# Side-chain replacements in a nanobody against a Wallemia rhodanese domain

An isoleucine on a target helix sat at the heart of this site, surrounded by aromatic and aliphatic side chains from the binder. The target was a rhodanese domain-containing protein from Wallemia, and the binder was a 124-residue nanobody. Nothing was measured in the laboratory: all structures and binding effects were computed.

Target sequence: MNFVQYKDIKPLTEAPTEDKVLIDVREPNEVIQGSIPSSYNLPLSKFEHALDLDDAEFKNLYGFNNPASGNDHKRDSIFFCLSGKRAAIACDLATKRGIKNIHNYQGSYADWLANEQAREQKALD

Starting nanobody: QVQLQESGGGLVQAGESLRLSCAASGGTFRIYIMGWFRQAPGKEREFVASILQYEVVTYAMDFVKGRFTISRDNSKNTLYLQMNSLKPEDTAVYYCAARLRNRSGGTREKKNYWGQGTQVTVSS

Predicted starting complex, target first:
């Protein structure tokens, strides 16, 4: 499990790539209030069940390739939540499922918001 | 793209009920997180309740706990907010919102689609 920072996330939101997936493990009620651009929502409450779905159904429901699939060997999975605790759990569950290339955005959505607000304030100055 | 139109607001007395409706058009309703927000005069817009299409999962904030119920009629592409035991502090413009749950295509930023709002006024 590797840790990443806002500086690693911001470029992905501006130029998404096929080899990196930003995964929000918060619940839908949190996501409708705001999310990181280019992220996909896979709630922690659904995490283990979702990974057991066949690849086609996973893709249909969550919009990205199932990271537990034998066909997704080289994609980086970047997990975040509000403050980092749920993301750490998701990373642990993913590791136990044999998923590789796991990253934890430890500062999560709270850090994202703080950084985005700081950037917006500087642009006004 | 998705278009949202609220209705059902009005003036009521404290303790009465209202049912808000949100008609959705212009998109595939099933892939959105749907919800209600409200904005009282001089305050920030605040989240009230949400519902998820596939998983029949609802959530409502504690300040409306037991009084408001969010529901959906998929055959009519309509979201509802049943508001019971209304209080003067529930006075606000109520907004329907939709947010794409999963990403499809190349959109860099996901934002809510919003309705125009419907006024709810609760007098004491």
């Amino acid at each position: 499990m590797n840790f990443v920072q806002y500086k690693d996330i911001k470029p992905l939101t501006e130029a998404p790539t096929e080899d990196k997936v930003l995964i929000d493990v918060r619940e839908p009620n949190e996501v409708i209030q705001g999310s990181i651009p280019s992220s996909y929502n896979l709630p922690l409450s659904k995490f283990e069940h979702a990974l057991d779905l066949d690849d086609a159904e996973f893709k249909n429901l969550y919009g990205f390739n199932n990271p537990a699939s034998g066909n997704d060997h080289k994609r980086d999975s970047i997990f975040f939540c509000l403050s980092g605790k749920r993301a750490a759990i998701a990373c642990d569950l993913a590791t136990k499922r044999g998923i590789k290339n796991i990253h934890n955005y430890q500062g999560s959505y709270a850090d994202w918001l703080a950084n985005e607000q700081a950037r917006e304030q500087k642009a006004l100055d | 793209q998705v278009q949202l139109q609220e209705s059902g607001g009005g003036l009521v007395q404290a303790g009465e009920s209202l049912r808000l409706s949100c008609a959705a058009s212009g998109g595939t309703f099933r892939i959105y997180i749907m919800g209600w927000f409200r904005q009282a005069p001089g305050k920030e817009r605040e989240f009230v309740a949400s519902i998820l299409q596939y998983e029949v999962v609802t959530y409502a904030m504690d300040f409306v706990k037991g009084r408001f119920t969010i529901s959906r009629d998929n055959s009519k592409n309509t979201l509802y907010l049943q508001m019971n035991s209304l209080k003067p502090e529930d006075t606000a413009v109520y907004y329907c919102a939709a947010r794409l749950r999963n990403r499809s295509g190349g959109t860099r930023e996901k934002k809510n689609y919003w309705g125009q709002g419907t006024q709810v006024t609760v007098s004491s």

Numbering is sequential along each chain, with no antibody scheme. Initially, binder I33, F37 and F47 gathered around target I32. The second binding loop, CDR2, covered target P28 and N29, while CDR3 reached toward target residues 35 to 40 and Y62. Each step was compared with the baseline, the best design up to that point.

## Step 1: K to T at position 110

The predicted binding call for K to T at position 110 was a large loss. The CDR3 lysine had donated a hydrogen bond to the backbone of target S39. Threonine was probably too short to do the same, but the variant could not be placed reliably on the target. The baseline stood.

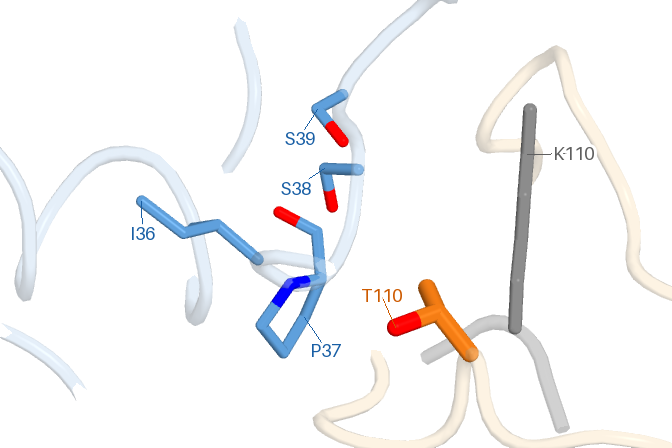
K to T at position 110 near target I36, P37, S38 and S39, with the old side chain gray, the new one orange and target residues blue. Here and below, any dashes link polar atoms that lie close in one sampled model; a bond that most other predictions lack is treated as absent in the text.

## Step 2: Y to E at position 59

Y to E at position 59 was predicted to strongly disfavor complex formation. This CDR2 tyrosine had rested against target N29, and no dependable arrangement emerged with glutamate. Trading a broad ring for a charge that is costly to bury may have spoiled the fit. Tyrosine stayed.

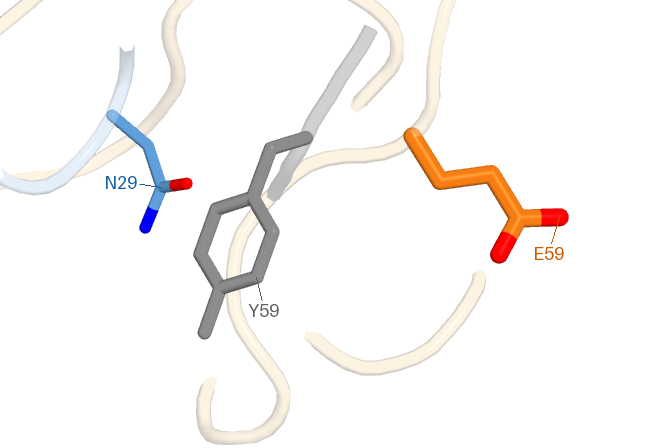
Y to E at position 59 beside target N29, with the variant laid onto the earlier pose.

## Step 3: L to V at position 52 and K to T at position 110

The variant with L to V at position 52 and K to T at position 110 showed greatly improved predicted binding. In CDR2, valine kept leucine's contact with target P28. Binder T110 gave up the bond to target S39 and only grazed S35, P37 and S38. Elsewhere, hydrogen bonds appeared from binder Y54 to target E57 and from binder R101 to target N41.

Only valine distinguished this variant from that of step 1, so it made the difference when T110 was present, perhaps because a shorter side chain let CDR2 settle better. Valine was never tried with K110. Both replacements entered the baseline.

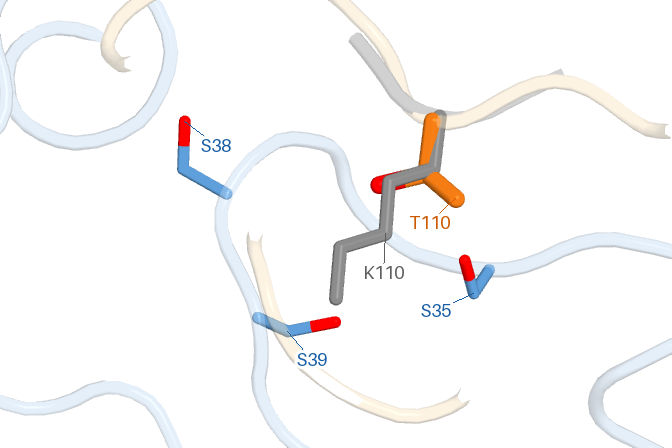
K to T at position 110 near target S35, S38 and S39.

## Step 4: R to A at position 99

Relative to the baseline, R to A at position 99 did not appreciably alter the predicted association. The CDR3 arginine had lain against target V31 and I32, hydrogen bonding to the V31 backbone and to S35. Alanine merely brushed I32.

The binder shifted, losing contacts at its S50 and Y54, while its Y32 bonded to target N41 and its R103 paired backbones with target S38. These gains may have offset the losses. Arginine was retained.

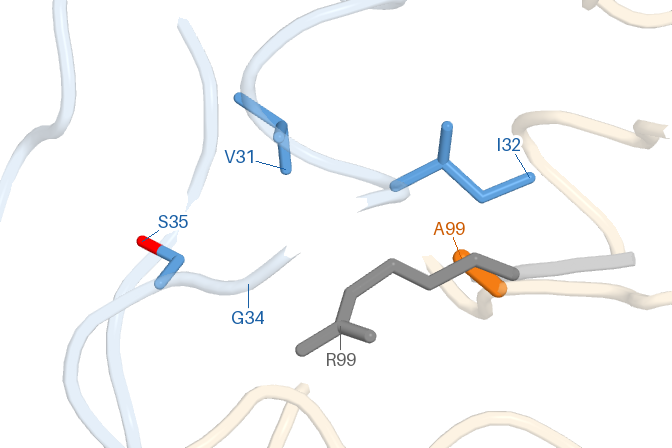
R to A at position 99 near target V31, I32, G34 and S35.

## Step 5: T to S at position 107

The computed binding call for T to S at position 107 was essentially no change. The CDR3 threonine had touched target P16, whereas serine, a methyl group smaller, made no lasting contact. The bond from binder Y54 to target E57 also disappeared, suggesting that neither contact mattered much. The baseline was kept.

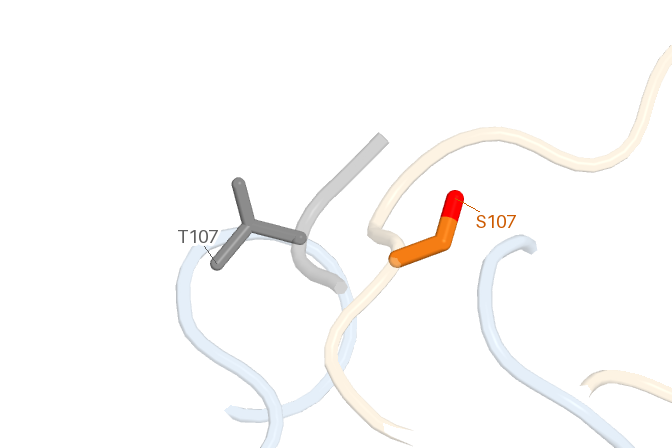
T to S at position 107, with the old binder laid onto the new pose and no target residue close enough to draw.

## Step 6: T to N at position 107

T to N at position 107 was predicted to leave complex formation largely unaffected. Asparagine's amide bonded to the backbone of target T13 in place of the P16 contact, and binder Y54 again lost target E57. A new hydrogen bond often earns little because it replaces bonds to water. Asparagine was not adopted.

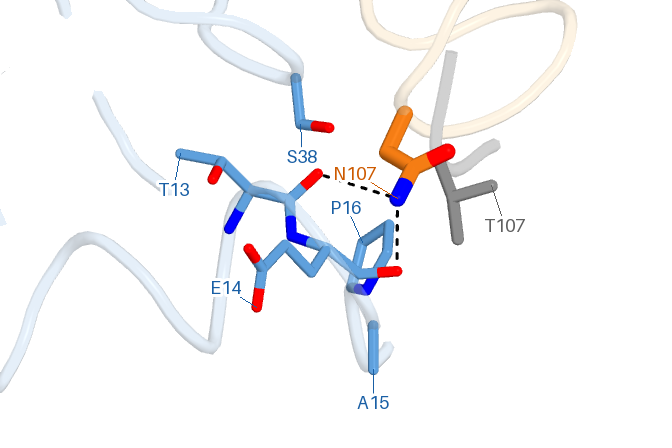
T to N at position 107 near target T13, E14, A15, P16 and S38.

## Step 7: R to W at position 99 and T to S at position 107

The variant with R to W at position 99 and T to S at position 107 showed sharply reduced predicted binding. The old residues had contacted target V31, I32, S35 and P16, but the new complex was too uncertain to interpret. Serine alone had been tolerated, which pointed to tryptophan. Its rigid rings may not have fitted a space that accepted flexible arginine or small alanine. Neither replacement was kept.

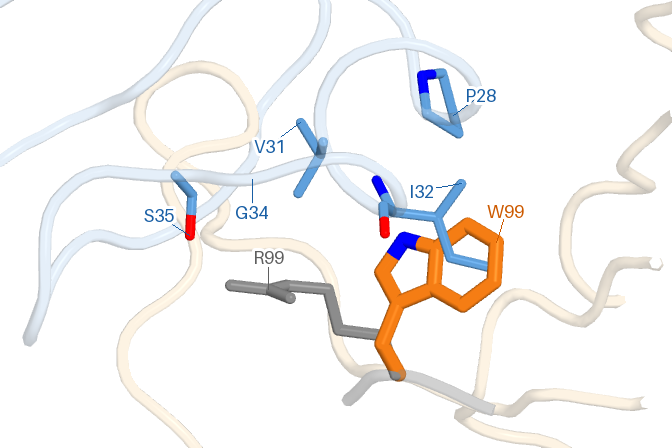
R to W at position 99 near target P28, V31, I32, G34 and S35, with the variant laid onto the earlier pose.

## Step 8: I to W at position 33 and M to Y at position 34

Relative to the baseline, I to W at position 33 with M to Y at position 34 greatly weakened the modelled association. In CDR1, I33 had nestled against target P28, V31 and I32, while M34 scarcely reached I32. No trustworthy placement was found for the variant. Crowding was plausible, but this step could not separate the two replacements. Both were dropped.

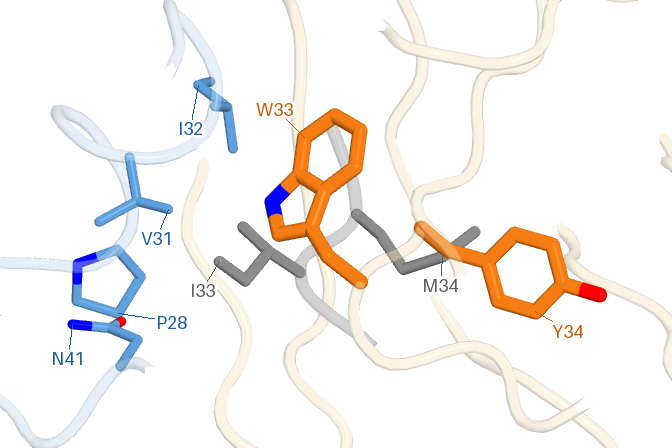
I to W at position 33 and M to Y at position 34 near target P28, V31, I32 and N41.

## Step 9: N to I at position 102

The predicted binding call for N to I at position 102 was about even. The CDR3 asparagine had leaned on target Y40 and Y62, yet isoleucine, though more hydrophobic, found no steady partner. The binder moved, shedding contacts with target N29, K46 and E57, while its R108 formed a possibly compensating salt bridge with target E18. Asparagine remained.

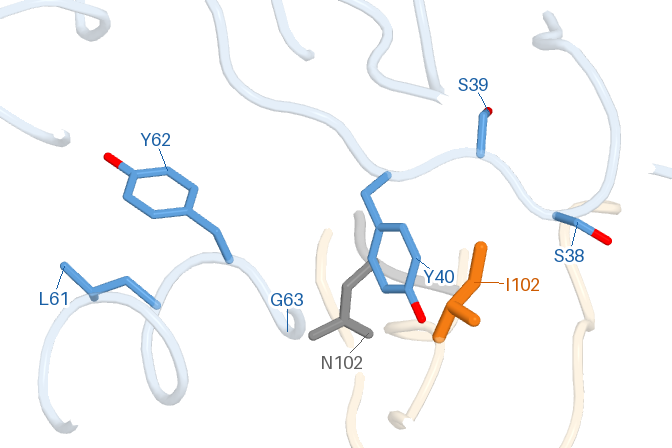
N to I at position 102 near target S38, S39, Y40, L61, Y62 and G63.

## Step 10: S to N at position 50

S to N at position 50 likely disfavored complex formation, according to the prediction. Both side chains met target N29 from CDR2, but binder Y54, E55 and R101 lost their hydrogen bonds to target E57, Y62 and N41, respectively. The larger amide may have disturbed the surrounding fit. Serine stayed.

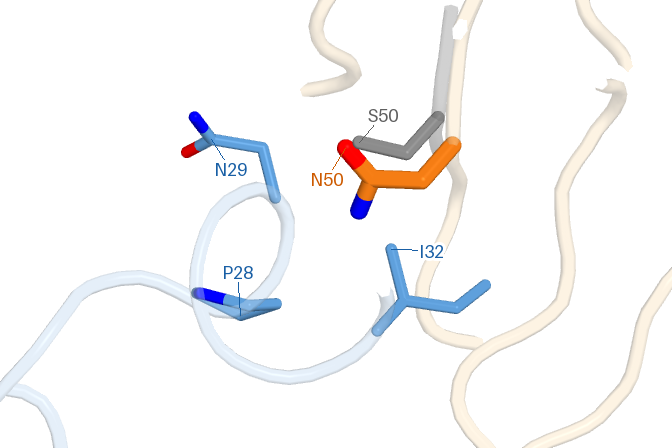
S to N at position 50 near target P28, N29 and I32.

## Step 11: I to E at position 33

The variant with I to E at position 33 showed much poorer predicted binding. Isoleucine had covered the nonpolar patch of target P28, V31 and I32, and glutamate yielded no credible complex. Those side chains offered a carboxylate no partner, so burying it was probably costly. The replacement was discarded.

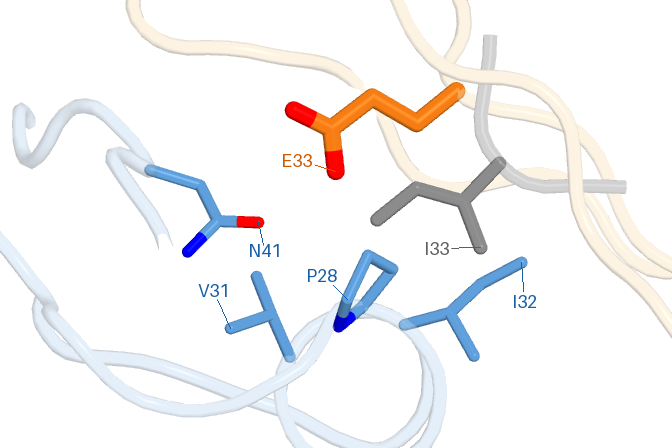
I to E at position 33 near target P28, V31, I32 and N41.

## Step 12: I to F at position 33

Relative to the baseline, I to F at position 33 severely weakened the computed association. Phenylalanine preserved the nonpolar character facing target P28, V31 and I32, yet the binder's placement became uncertain. Shape therefore seemed to matter along with hydrophobicity. Isoleucine was kept.

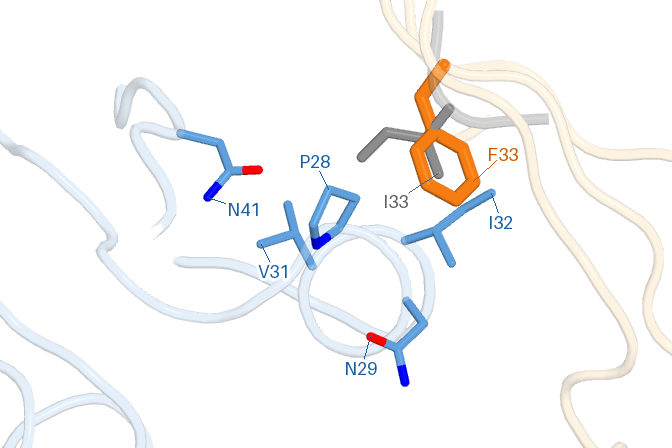
I to F at position 33 near target P28, N29, V31, I32 and N41.

## Step 13: S to L at position 50 and E to Y at position 55

The predicted binding call for S to L at position 50 with E to Y at position 55 was a loss. Leucine extended serine's contact with target N29 to P28 and I32. Glutamate had lain against target K46 and bonded to Y62, both of which tyrosine only skimmed.

The binder shifted, gaining contacts through its R30, A97 and R99, but its F47 left target I32 and Q33. Leucine may have displaced that ring, although neither replacement was tested alone. The baseline stood.

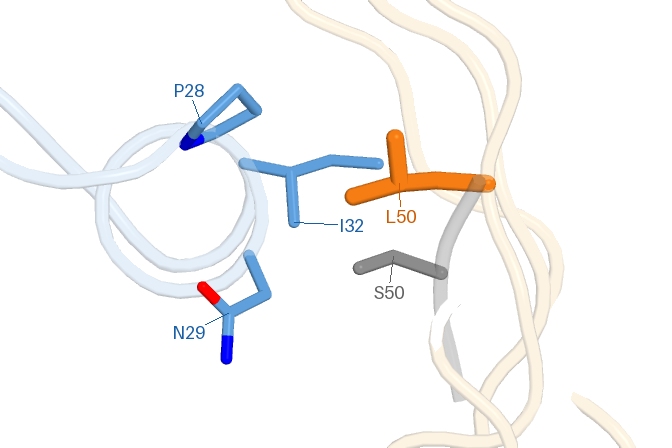
S to L at position 50 near target P28, N29 and I32.

## Step 14: T to P at position 107

T to P at position 107 was predicted to favor complex formation. Threonine's contact with target P16 vanished, and proline made no persistent contact of its own. As the binder repositioned, its Y32 bonded to target N41 and its N102 to the target S39 backbone, while its S50 and Y54 lost contacts.

Direct contact did not explain the gain. Unlike serine or asparagine, proline restricts the backbone, so it may have steadied a useful CDR3 shape. This variant became the baseline.

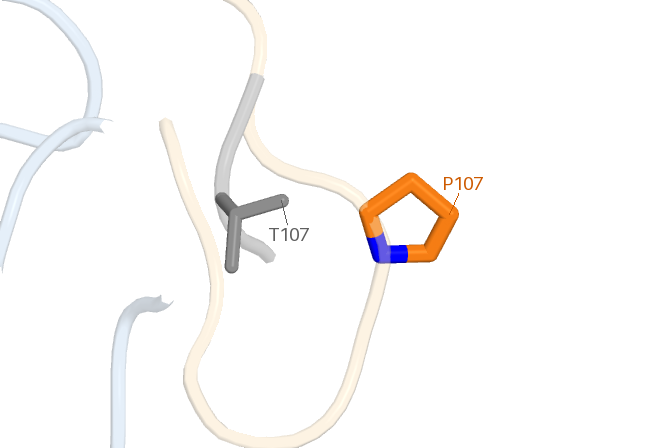
T to P at position 107, with the old binder laid onto the new pose and no target residue near enough to draw.

## Step 15: I to W at position 33

The variant with I to W at position 33 showed greatly reduced predicted binding. Isoleucine's fit against target P28, V31 and I32 gave way to an unreliable placement. Tryptophan thus did harm without the second replacement of step 8, probably through its bulk. It was not kept.

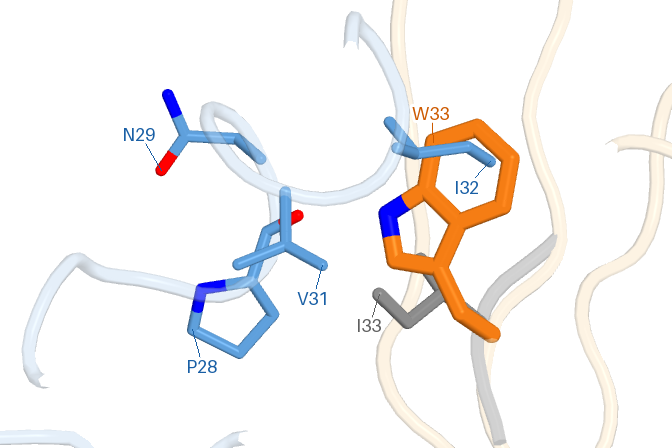
I to W at position 33 near target P28, N29, V31 and I32, with the variant laid onto the earlier pose.

## The resulting design

The best design came from step 14 and was predicted to bind far better than the start. It carried L to V at position 52, T to P at position 107 and K to T at position 110.

Final sequence: QVQLQESGGGLVQAGESLRLSCAASGGTFRIYIMGWFRQAPGKEREFVASIVQYEVVTYAMDFVKGRFTISRDNSKNTLYLQMNSLKPEDTAVYYCAARLRNRSGGPRETKNYWGQGTQVTVSS

Its interface was modelled with confidence. Binder I33, F37 and F47 still enclosed target I32, and binder N112 bonded to that residue's backbone. CDR3 residues 101 to 105 formed hydrogen bonds with target E18, S39, Y40, L61 and G63, while binder R108 made a salt bridge with target E18.

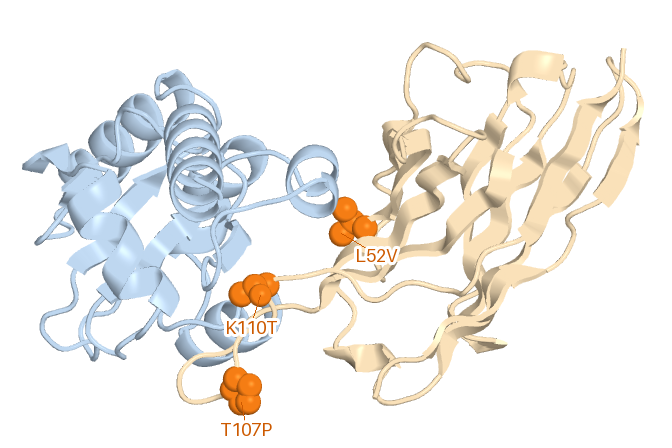
The whole final complex, with the target pale blue, the binder pale orange and side chains that differ from the start as orange spheres.

## What this target wants from a binder

The predictions favored a close, largely nonpolar fit over target P28 to Q33. On the binder, that meant isoleucine at 33, small serine at 50, compact valine at 52 (tested only alongside T110) and tyrosine at 59. The framework rings F37 and F47 completed this surface, though neither was varied.

CDR3 supplied a more forgiving polar surface, tolerating alanine at 99 and isoleucine at 102, and benefiting from proline at 107. The predictions argued against aromatic rings or negative charge at 33, glutamate at 59, larger side chains at 50, T110 without V52 and, probably, tryptophan at 99.